The surface this antibody Fv covers is made of a helical stretch, neighbouring loops and a little strand on a META domain-containing protein from Deinococcus, shown here as what may be a single domain. Every structure and binding outcome below comes from computation, and none from measurement.

Target: MLTLLAALSLLPGPVWSLTRITPAGRESFTLGPRLTPPSLTLSRLALPTGTLGVTGTTGCSPLKGRVTVRGAAVRFTVLNAGTTERCPDHALGLREDFLRLLSGATRSEVRDQTLILSGAAGELVFTRRSAGPRGP

Starting design: VH: EVQLVESGGGLVQPGGSLRLSCAASGFTFSKYVMHWVRQAPGKGLEWVASIISKYGRLSYADSVKGRFTISADTSKNTAYLQMNSLRAEDTAVYYCARGDLPKGTLYFTYAFDYWGQGTLVTVSS VL: DIQMTQSPSSLSASVGDRVTITCRASQSISSYLAWYQQKPGKAPKLLIYSASTLQSGVPSRFSGSRSGTDFTLTISSLQPEDFATYYCQQDLNYPLTFGQGTKVEIK

In silico complex, binder last:
């Protein structure tokens, strides 16, 4: 089992795209084609030891933040999640739940192509994306 | 229990106006997509308009855009359809329906799990 | 706009028969398809959502399946109370669109 820091030893860091979301007390939801998946990229730029930069998308708005990492323990701080003005209606609930579960995450686990973030608010499961020569 | 009750239908002349109401009970309707769906006599179902009160989002079918206005009063758990410039082809039973499966999340589906019994609108000279 | 083409327009069958109704989407809608039953003078009733998931309270003789853009509602053993019109509906994108309906008549 890899820690989040160990999985980021190679640069540039992978893009983690959300494939499944499980809010606490609710059934798991696997993202379908109607929903552009939220995603994260982590970076080791000029930040205090154990802190990584977070960039990505909520699926319909840009996302910036930080994560502090100590072994499997994590804490995300969302600095900017943009506005919902350009979000399609069917993406609003996912964006809201994604941001809430991300901010509530306390543990991370990386297994090959899968990143799992979990906490009292629920669980987020991401799949690693390959960047092509002109990838996103 | 979940209930939707439409009211406000009736007979109106072409060019006239009516306002339909959909009173919801048994759930906080502002957290769901609420829809109006109509059925002309002897015909199939046609989606008309939707509202998500939590996010202030509105959508309309092209056939009613500019003439119909969907709105809501969340304190009364009630959605409205203001119908202006009515035409004979607007004659139909108008149903109010709830979407959002699985329950209470806005990122899954808009399948209509609860429907009212409908209110008849007749547009005739 | 996503067109939903439903067939047949009507059918007659005997109690106990297996009945199949087909709905085809004009483009991919993944599994974002619902089936409704409507009896004369009544509001539609949701039978199946997400192409194959049975709504609570619906008899197990009803089932749904998907093959690409083709969707099927099956009634495994038709009962007298199944006389109704059936509609498919895509819920992937606005405008939300319905098939034209299939009237099922009991012989």
């Amino acid at each position: 089992m890899l820690t989040l820091l160990a999985a980021l030893s190679l640069l540039p860091g992978p893009v983690w795209s959300l494939t499944r979301i499980t809010p606490a007390g609710r059934e798991s939801f696997t993202l379908g084609p109607r929903l552009t998946p939220p995603s994260l990229t982590l970076s080791r730029l000029a930040l205090p030891t154990g802190t990584l930069g977070v960039t990505g998308t909520t699926g319909c708005s840009p996302l910036k933040g930080r994560v502090t990492v100590r072994g499997a323990a994590v804490r995300f701080t969302v600095l900017n999640a943009g506005t919902t003005e350009r979000c399609p209606d069917h993406a609003l609930g996912l964006r809201e739940d994604f941001l809430r579960l991300l901010s509530g995450a306390t543990r991370s686990e990386v297994r090959d192509q899968t990143l799992i973030l979990s906490g009292a608010a629920g669980e987020l499961v991401f799949t690693r994306r390959s960047a092509g020569p002109r990838g996103p | 229990e979940v209930q939707l009750v439409e009211s406000g239908g009736g007979l109106v002349q072409p060019g006239g106006s009516l306002r339909l109401s959909c009173a919801a009970s048994g759930f906080t309707f502002s957290k769901y997509v609420m829809h109006w769906v109509r059925q002309a006599p002897g015909k199939g179902l046609e989606w008309v308009a939707s509202i998500i009160s939590k996010y202030g989002r509105l959508s309309y079918a092209d056939s009613v855009k500019g003439r119909f206005t969907i709105s809501a009063d969340t304190s009364k758990n009630t959605a409205y359809l203001q119908m202006n410039s009515l035409r004979a082809e607007d004659t139909a039973v108008y149903y109010c329906a709830r979407g959002d499966l699985p329950k209470g999340t806005l990122y899954f589906t808009y399948a209509f799990d609860y429907w009212g019994q409908g209110t008849l609108v007749t547009v005739s000279s | 706009d996503i067109q939903m083409t439903q067939s047949p327009s009507s059918l007659s069958a005997s109690v106990g028969d297996r009945v199949t109704i087909t709905c085809r989407a004009s483009q991919s809608i993944s599994s974002y398809l619902a089936w409704y039953q409507q009896k004369p003078g009544k509001a539609p009733k949701l039978l199946i959502y997400s192409a194959s998931t049975l709504q609570s309270g619906v008899p197990s003789r009803f089932s749904g399946s998907r093959s690409g853009t083709d969707f099927t509602l099956t009634i495994s053993s038709l009962q007298p109370e199944d006389f109704a019109t059936y509609y498919c509906q895509q819920d992937l994108n606005y405008p939300l669109t319905f098939g034209q309906g299939t009237k099922v008549e009991i012989k």

Numbering runs sequentially along each chain, not by an antibody scheme. Binder residues are marked heavy or light, and all others belong to the target. Each variant is compared with the working design, the best so far, and its mutations are carried forward only if it takes over that role.

## Variant 1

How do heavy Y55K, heavy F108E and heavy Y110T affect recognition of the target?

Result: Predicted recognition suffers greatly, and the mutations are dropped.

In the working design, heavy Y55 in CDR-H2 rests against L92 and hydrogen-bonds to E96. In CDR-H3, heavy F108 leans on F29, while heavy Y110 lies against H90 and bonds to its backbone. The variant cannot be placed reliably, so its contacts are unknown. Losing these rings together may cost too much fit, but none can be blamed alone.

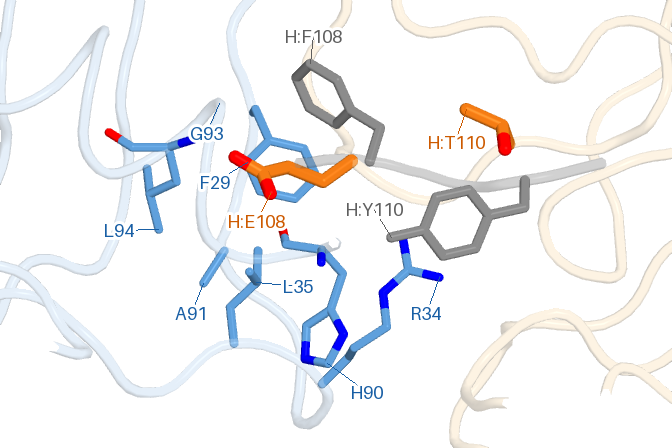
Heavy F108E and heavy Y110T near F29, R34 and H90, laid onto the working design's pose, with old side chains gray, new ones orange and target residues blue. The close-ups each come from a single predicted structure, whose polar contacts are dashed; the text follows the consensus of the predictions, so the two can differ.

## Variant 2

Does the variant with heavy R57L, heavy T105V, heavy Y107S and light L92D enhance binding?

Result: No, it sharply reduces predicted binding and is set aside.

Heavy R57 in CDR-H2 forms a salt bridge with D89, touches L92 and hydrogen-bonds to the backbone of T84 and C87. Heavy Y107 in CDR-H3 nestles among I21, F29, G93 and L94 and bonds to D97. No dependable pose emerges, but leucine lacks arginine's charge and serine lacks tyrosine's bulk, which plausibly explains the loss. Heavy T105 only grazes R26, and light L92 has no lasting contact to lose.

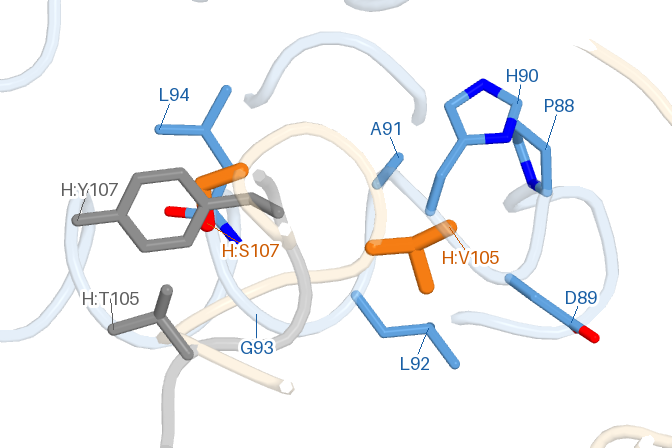
Heavy Y107S and heavy T105V, laid onto the working design's pose, with target H90, G93 and L94.

## Variant 3

With heavy R57W, heavy Y110E, light D91Q and light L92W, is binding tightened or loosened?

Result: Loosened, by the look of the prediction, so nothing is kept.

Tryptophan at heavy 57 offers bulk but no charge to pair with D89. Glutamate at heavy 110 removes the ring beside H90 and adds an acid near an already acidic stretch. Neither light residue, both in CDR-L3, holds the target steadily beforehand. The new pose is uncertain, so these remain suspected causes.

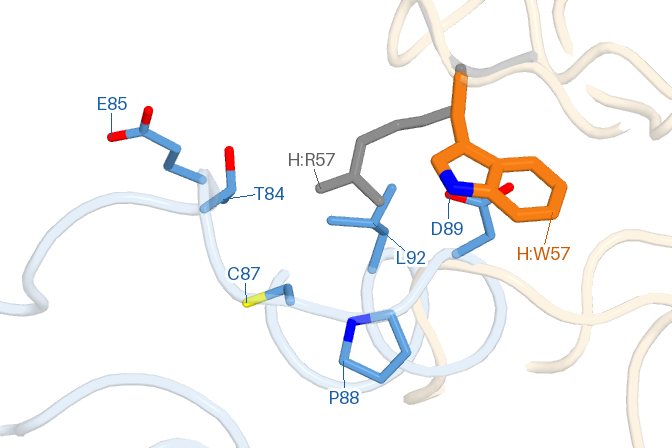
Heavy R57W, laid onto the working design's pose, near target T84, C87, D89 and L92.

## Variant 4

True or false: heavy Y55V, heavy S59N, heavy T105Y and light Y32N would boost affinity.

Result: False; predicted affinity falls a long way, and the working design stands.

Valine at heavy 55 is short and has no hydroxyl for E96. The other positions make only glancing contact, heavy S59 with D89, heavy T105 with R26 and light Y32, in CDR-L1, with R34. Heavy Y55 has the most evident role to lose, although the variant's binding mode is unresolved.

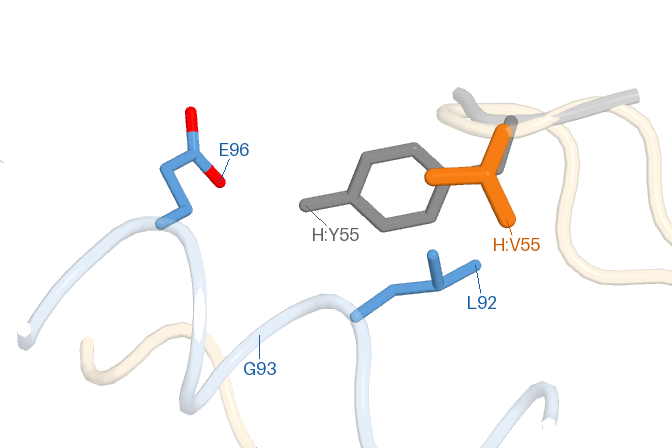
Heavy Y55V, laid onto the working design's pose, beside target L92, G93 and E96.

## Variant 5

Do heavy Y107H, light Y32N, light L92M and light N93G render the binder less effective?

Result: Yes, it is predicted to bind less effectively, and all are discarded.

Histidine keeps a ring at heavy 107, but a smaller, more polar one that may neither fill the space by I21, F29 and L94 nor reach D97. The light residues contribute little beforehand, with light Y32 brushing R34 and light N93 brushing H90. Without a trustworthy pose, their share of the loss is unknown.

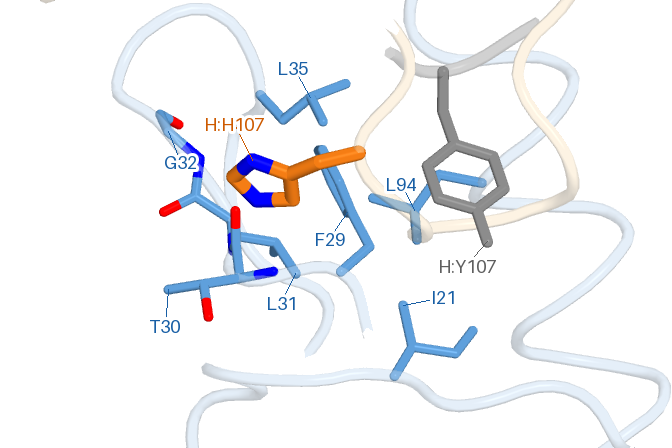
Heavy Y107H, laid onto the working design's pose, among target I21, F29, L35 and L94.

## Variant 6

True or false: the variant with heavy R57L, heavy S59G, heavy G104N and heavy F108L binds less tightly than the working design.

Result: True, it is modelled as binding much less tightly and goes no further.

Leucine at heavy 57 again cannot supply the salt bridge to D89 or the bonds to the target backbone, a likely cost. Heavy F108L shrinks the side chain facing F29, while heavy S59 and heavy G104 have little or no contact to give up. The prediction settles on no clear arrangement.

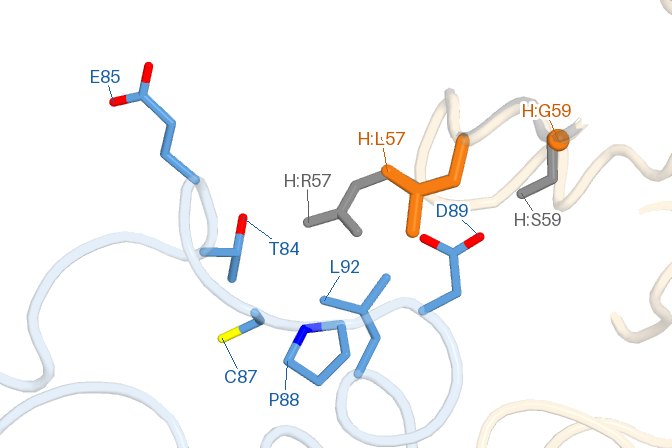
Heavy R57L and heavy S59G, laid onto the working design's pose, near target T84, C87 and D89.

## Variant 7

What do heavy Y107R, light Y32Q and light Y94W do to recognition of the target?

Result: Recognition is predicted to suffer, so the working design is unchanged.

Arginine at heavy 107 could in principle pair with D97, but it would put a charge among the nonpolar I21, F29 and L94. Tryptophan enlarges light Y94, the CDR-L3 ring against D89, and glutamine removes the light Y32 ring near R34. Any of these might hurt, and the pose is too doubtful to tell them apart.

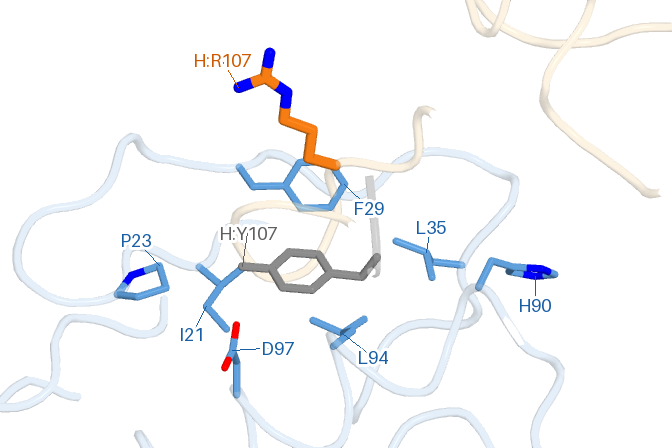
Heavy Y107R, laid onto the working design's pose, with target I21, F29, L94 and D97.

## Variant 8

Does the variant with heavy F108L, heavy T109V, light L92I and light N93L enhance binding?

Result: No, it reduces computed binding and is not retained.

Of these residues, only heavy F108 makes firm contact, with F29. Light N93 skims H90, and heavy T109 and light L92 do not engage steadily. The variant has no reliable placement, and the old contacts do not clearly explain the decline.

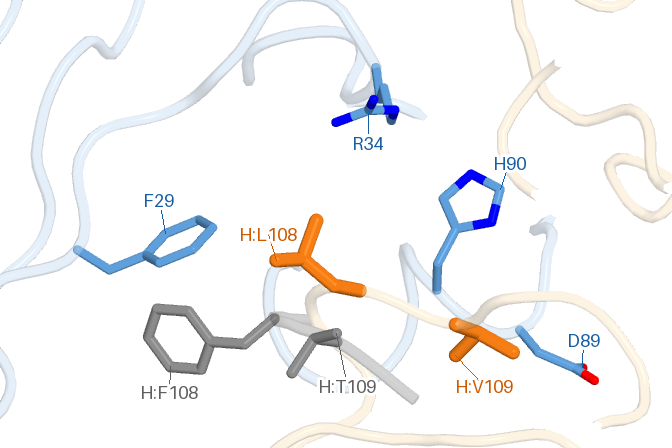
Heavy F108L and heavy T109V with target F29, R34, D89 and H90.

## Variant 9

With heavy I52L, heavy G104H, heavy F108G and light S31D, is binding tightened or loosened?

Result: Tightened, according to the prediction, and this becomes the working design.

Light S31 in CDR-L1 has no stable contact, whereas the new aspartate forms a salt bridge with R34. Light S50 gains a hydrogen bond to R34, and light Y32 gains bonds to its backbone and to H90. Heavy G108 gives up F29 and just reaches H90, so the phenylalanine is dispensable here. Removing the side chain may let the loop settle in a way that leucine or glutamate would not.

Heavy L52 touches D89 as isoleucine does, and heavy H104 makes no steady contact. Backbone bonds from heavy R57 to T84 and from heavy Y110 to H90 are lost. The new hold on R34 probably outweighs them, though no mutation is tested alone.

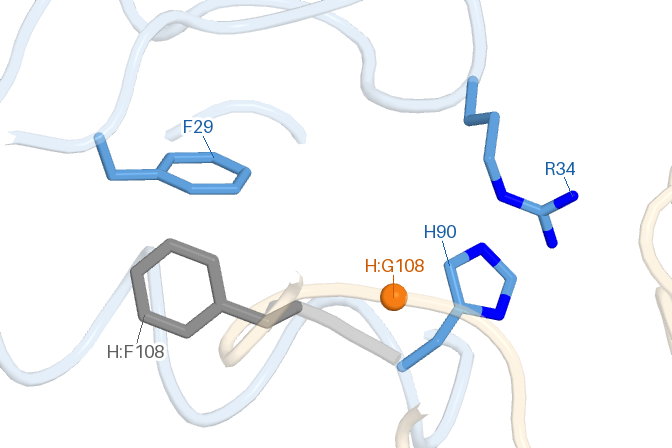
Heavy F108G with target F29, R34 and H90.

## Variant 10

True or false: heavy Y55V, heavy L106R and light Y32R would boost affinity.

Result: False; expected affinity drops steeply, and the mutations are left behind.

Light Y32 now lies against R34 and H90 and hydrogen-bonds to both, so arginine here would put a positive charge beside the target's own. Heavy Y55V again removes the tyrosine serving L92 and E96. Heavy L106 in CDR-H3 merely grazes R26 and F29. With no credible pose, the lost tyrosines are the likelier causes.

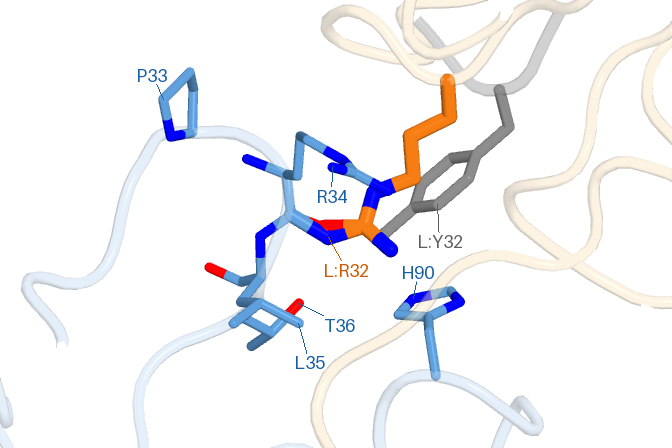
Light Y32R near target P33, R34 and H90.

## Variant 11

Do heavy Y107F, heavy Y110N and light Y32I render the binder less effective?

Result: Yes, far less effective in the prediction, so none is kept.

Phenylalanine preserves the ring at heavy 107 but lacks the hydroxyl for D97. Isoleucine at light 32 cannot make tyrosine's hydrogen bonds to R34 and H90. Heavy Y110 has no steady contact at this stage, though it might support the loop. The variant's position is uncertain, and the heavy 107 hydroxyl cannot be singled out.

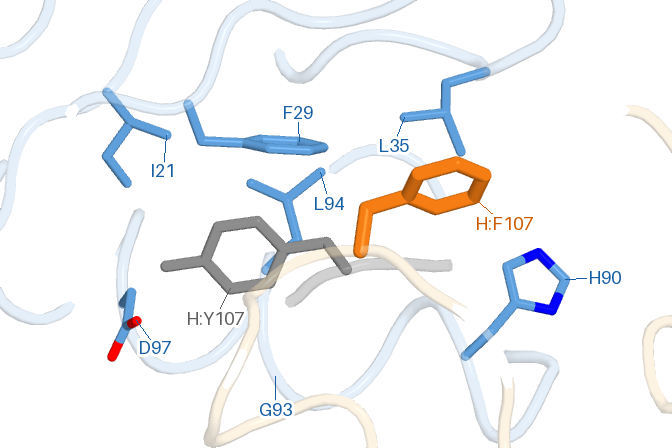
Heavy Y107F among target I21, F29, L94 and D97.

## Variant 12

True or false: the variant with heavy Y55E, heavy R57F and light D91P binds less tightly than the working design.

Result: True, predicted binding is much weaker, and the variant is dropped.

Glutamate at heavy 55 would face E96 with a like charge, while phenylalanine at heavy 57 can neither pair with D89 nor bond to the C87 backbone. Light D91 has no regular target contact, but proline could distort its loop. These are inferences, since no convincing pose is found.

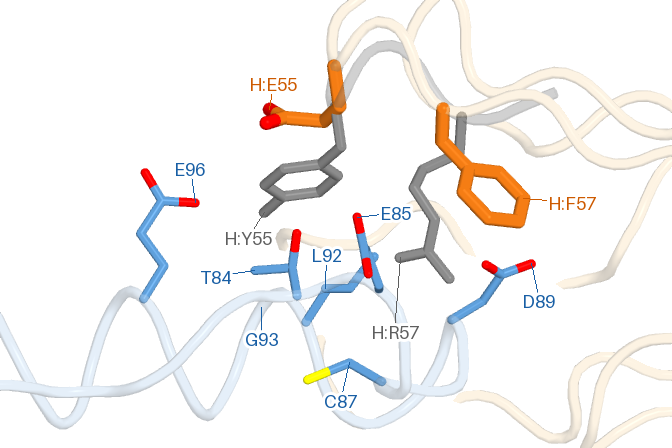
Heavy R57F and heavy Y55E with target C87, D89, L92 and E96.

## Variant 13

How do heavy L106R, light S28T and light L92F affect recognition of the target?

Result: Predicted recognition improves greatly, giving a new working design.

Light L92 only brushes H90, but phenylalanine sits against it and adds a hydrogen bond through its own backbone. A flat ring suits a histidine neighbour, although tryptophan here, among other mutations, fares poorly in variant 3. Heavy T109 now touches D89 and bonds through its backbone to R34, and heavy Y107 extends to L35, while heavy L52 leaves D89.

Heavy R106 only skims F29, and light 28 stays out of contact. Light F92 is the most visible contributor, but the credit belongs to the set. Heavy L106R also appears in variant 10, so it is evidently not harmful in every setting.

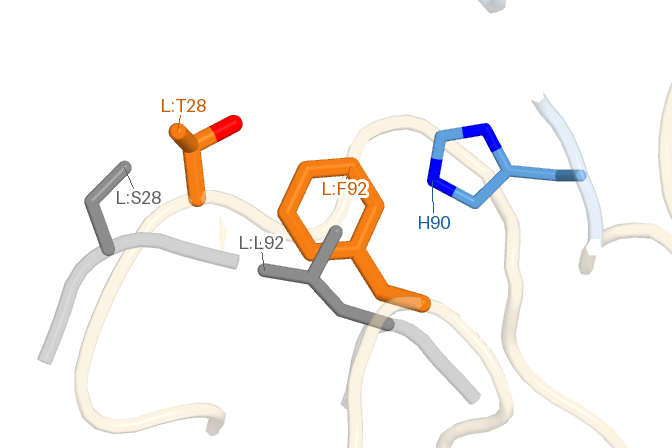
Light L92F and light S28T with target H90.

## Variant 14

Does the variant with light D31K, light Y32S and light Y94K enhance binding?

Result: No, it greatly reduces modelled binding, and the working design stays.

Lysine at light 31 loses the salt bridge to R34, as expected when an acid becomes a base. Serine at light 32 keeps only a faint touch on R34, losing tyrosine's hydrogen bonds and its contact with H90. Light K94 trades a hydrogen bond and close fit against D89 for a salt bridge.

Heavy T109 lets go of R34 and D89, and heavy Y107 of L35. Heavy G108 and light F92 pick up R34, and heavy Y110 regains the H90 backbone, but these gains apparently cannot replace the CDR-L1 grip.

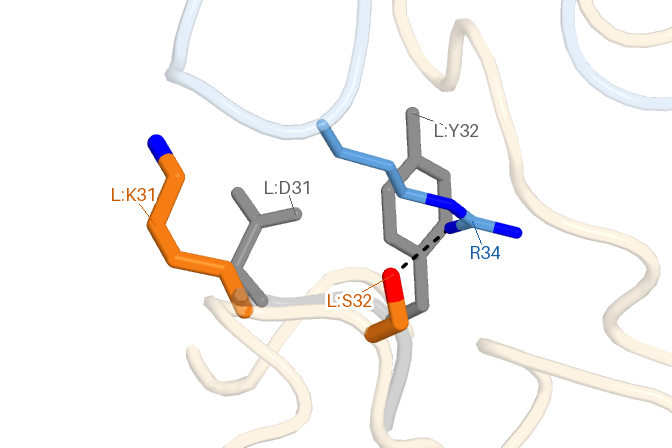
Light Y32S and light D31K beside target R34, with the working design laid onto the variant's pose.

## Variant 15

With heavy V33R, heavy S53T and light T28S, is binding tightened or loosened?

Result: Tightened, going by the prediction, and the mutations are carried forward.

Heavy V33 in CDR-H1 scarcely reaches D89. The longer arginine lies against it and forms a salt bridge, joining heavy R57 at that acid. Heavy L52 returns to D89, while heavy Y107 loses L35. Neither heavy 53 nor light 28, now back to its original serine, contacts the target steadily, so the arginine is the probable but unisolated cause.

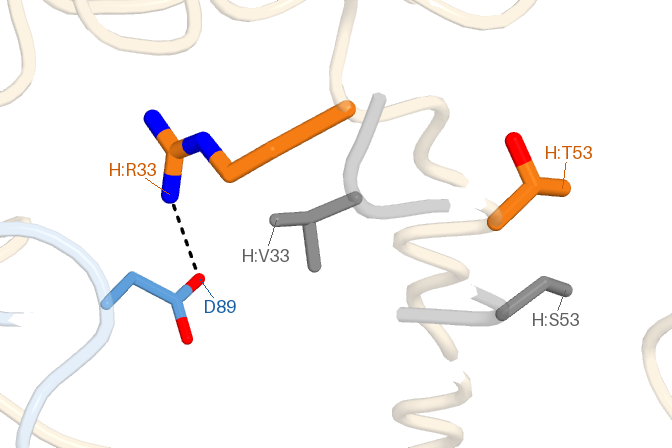
Heavy V33R and heavy S53T with target D89.

## The final design

Variant 15 is the best overall, with a confidently modelled interface and far better predicted binding than the start. It carries heavy V33R, I52L, S53T, G104H, L106R and F108G, plus light S31D and L92F.

Final design: VH: EVQLVESGGGLVQPGGSLRLSCAASGFTFSKYRMHWVRQAPGKGLEWVASILTKYGRLSYADSVKGRFTISADTSKNTAYLQMNSLRAEDTAVYYCARGDLPKHTRYGTYAFDYWGQGTLVTVSS VL: DIQMTQSPSSLSASVGDRVTITCRASQSISDYLAWYQQKPGKAPKLLIYSASTLQSGVPSRFSGSRSGTDFTLTISSLQPEDFATYYCQQDFNYPLTFGQGTKVEIK

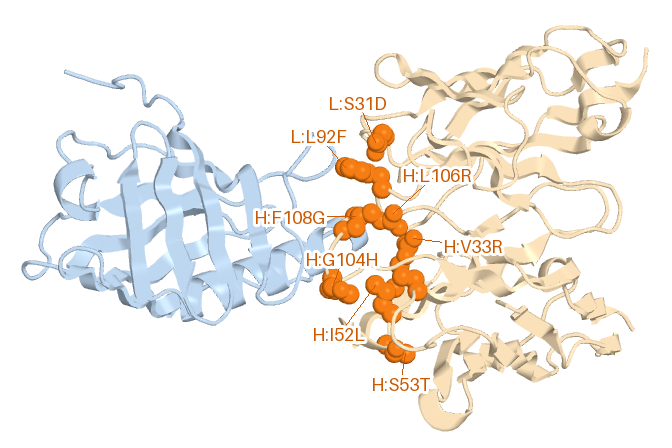
The whole final complex, with the target pale blue, the binder pale orange and side chains that differ from the start as orange spheres.

## What this target wants

The predictions favor positive charge facing the target's acids, with arginines at heavy 33 and heavy 57 for D89 and lysine at heavy 54 for E96. Heavy L52 and light Y94 close in around D89. They also favor tyrosines where a nonpolar surface adjoins an acid: heavy Y55 for L92 and E96, and heavy Y107 for I21, F29, G93, L94 and D97.

At R34 the preference reverses to an acid, light D31, supported by hydrogen bonds from light Y32, light S50 and the backbone of heavy T109, with heavy Y110 alongside. H90 is best served by the rings of light Y32 and light F92, and heavy 108 can be as small as glycine.

The predictions argue against uncharged residues at heavy 57, like charges facing R34 or E96, and replacing the tyrosines at heavy 55, heavy 107 or light 32. Because mutations always come in groups, these preferences rest on recurring patterns and modelled contacts, not on tests of single residues.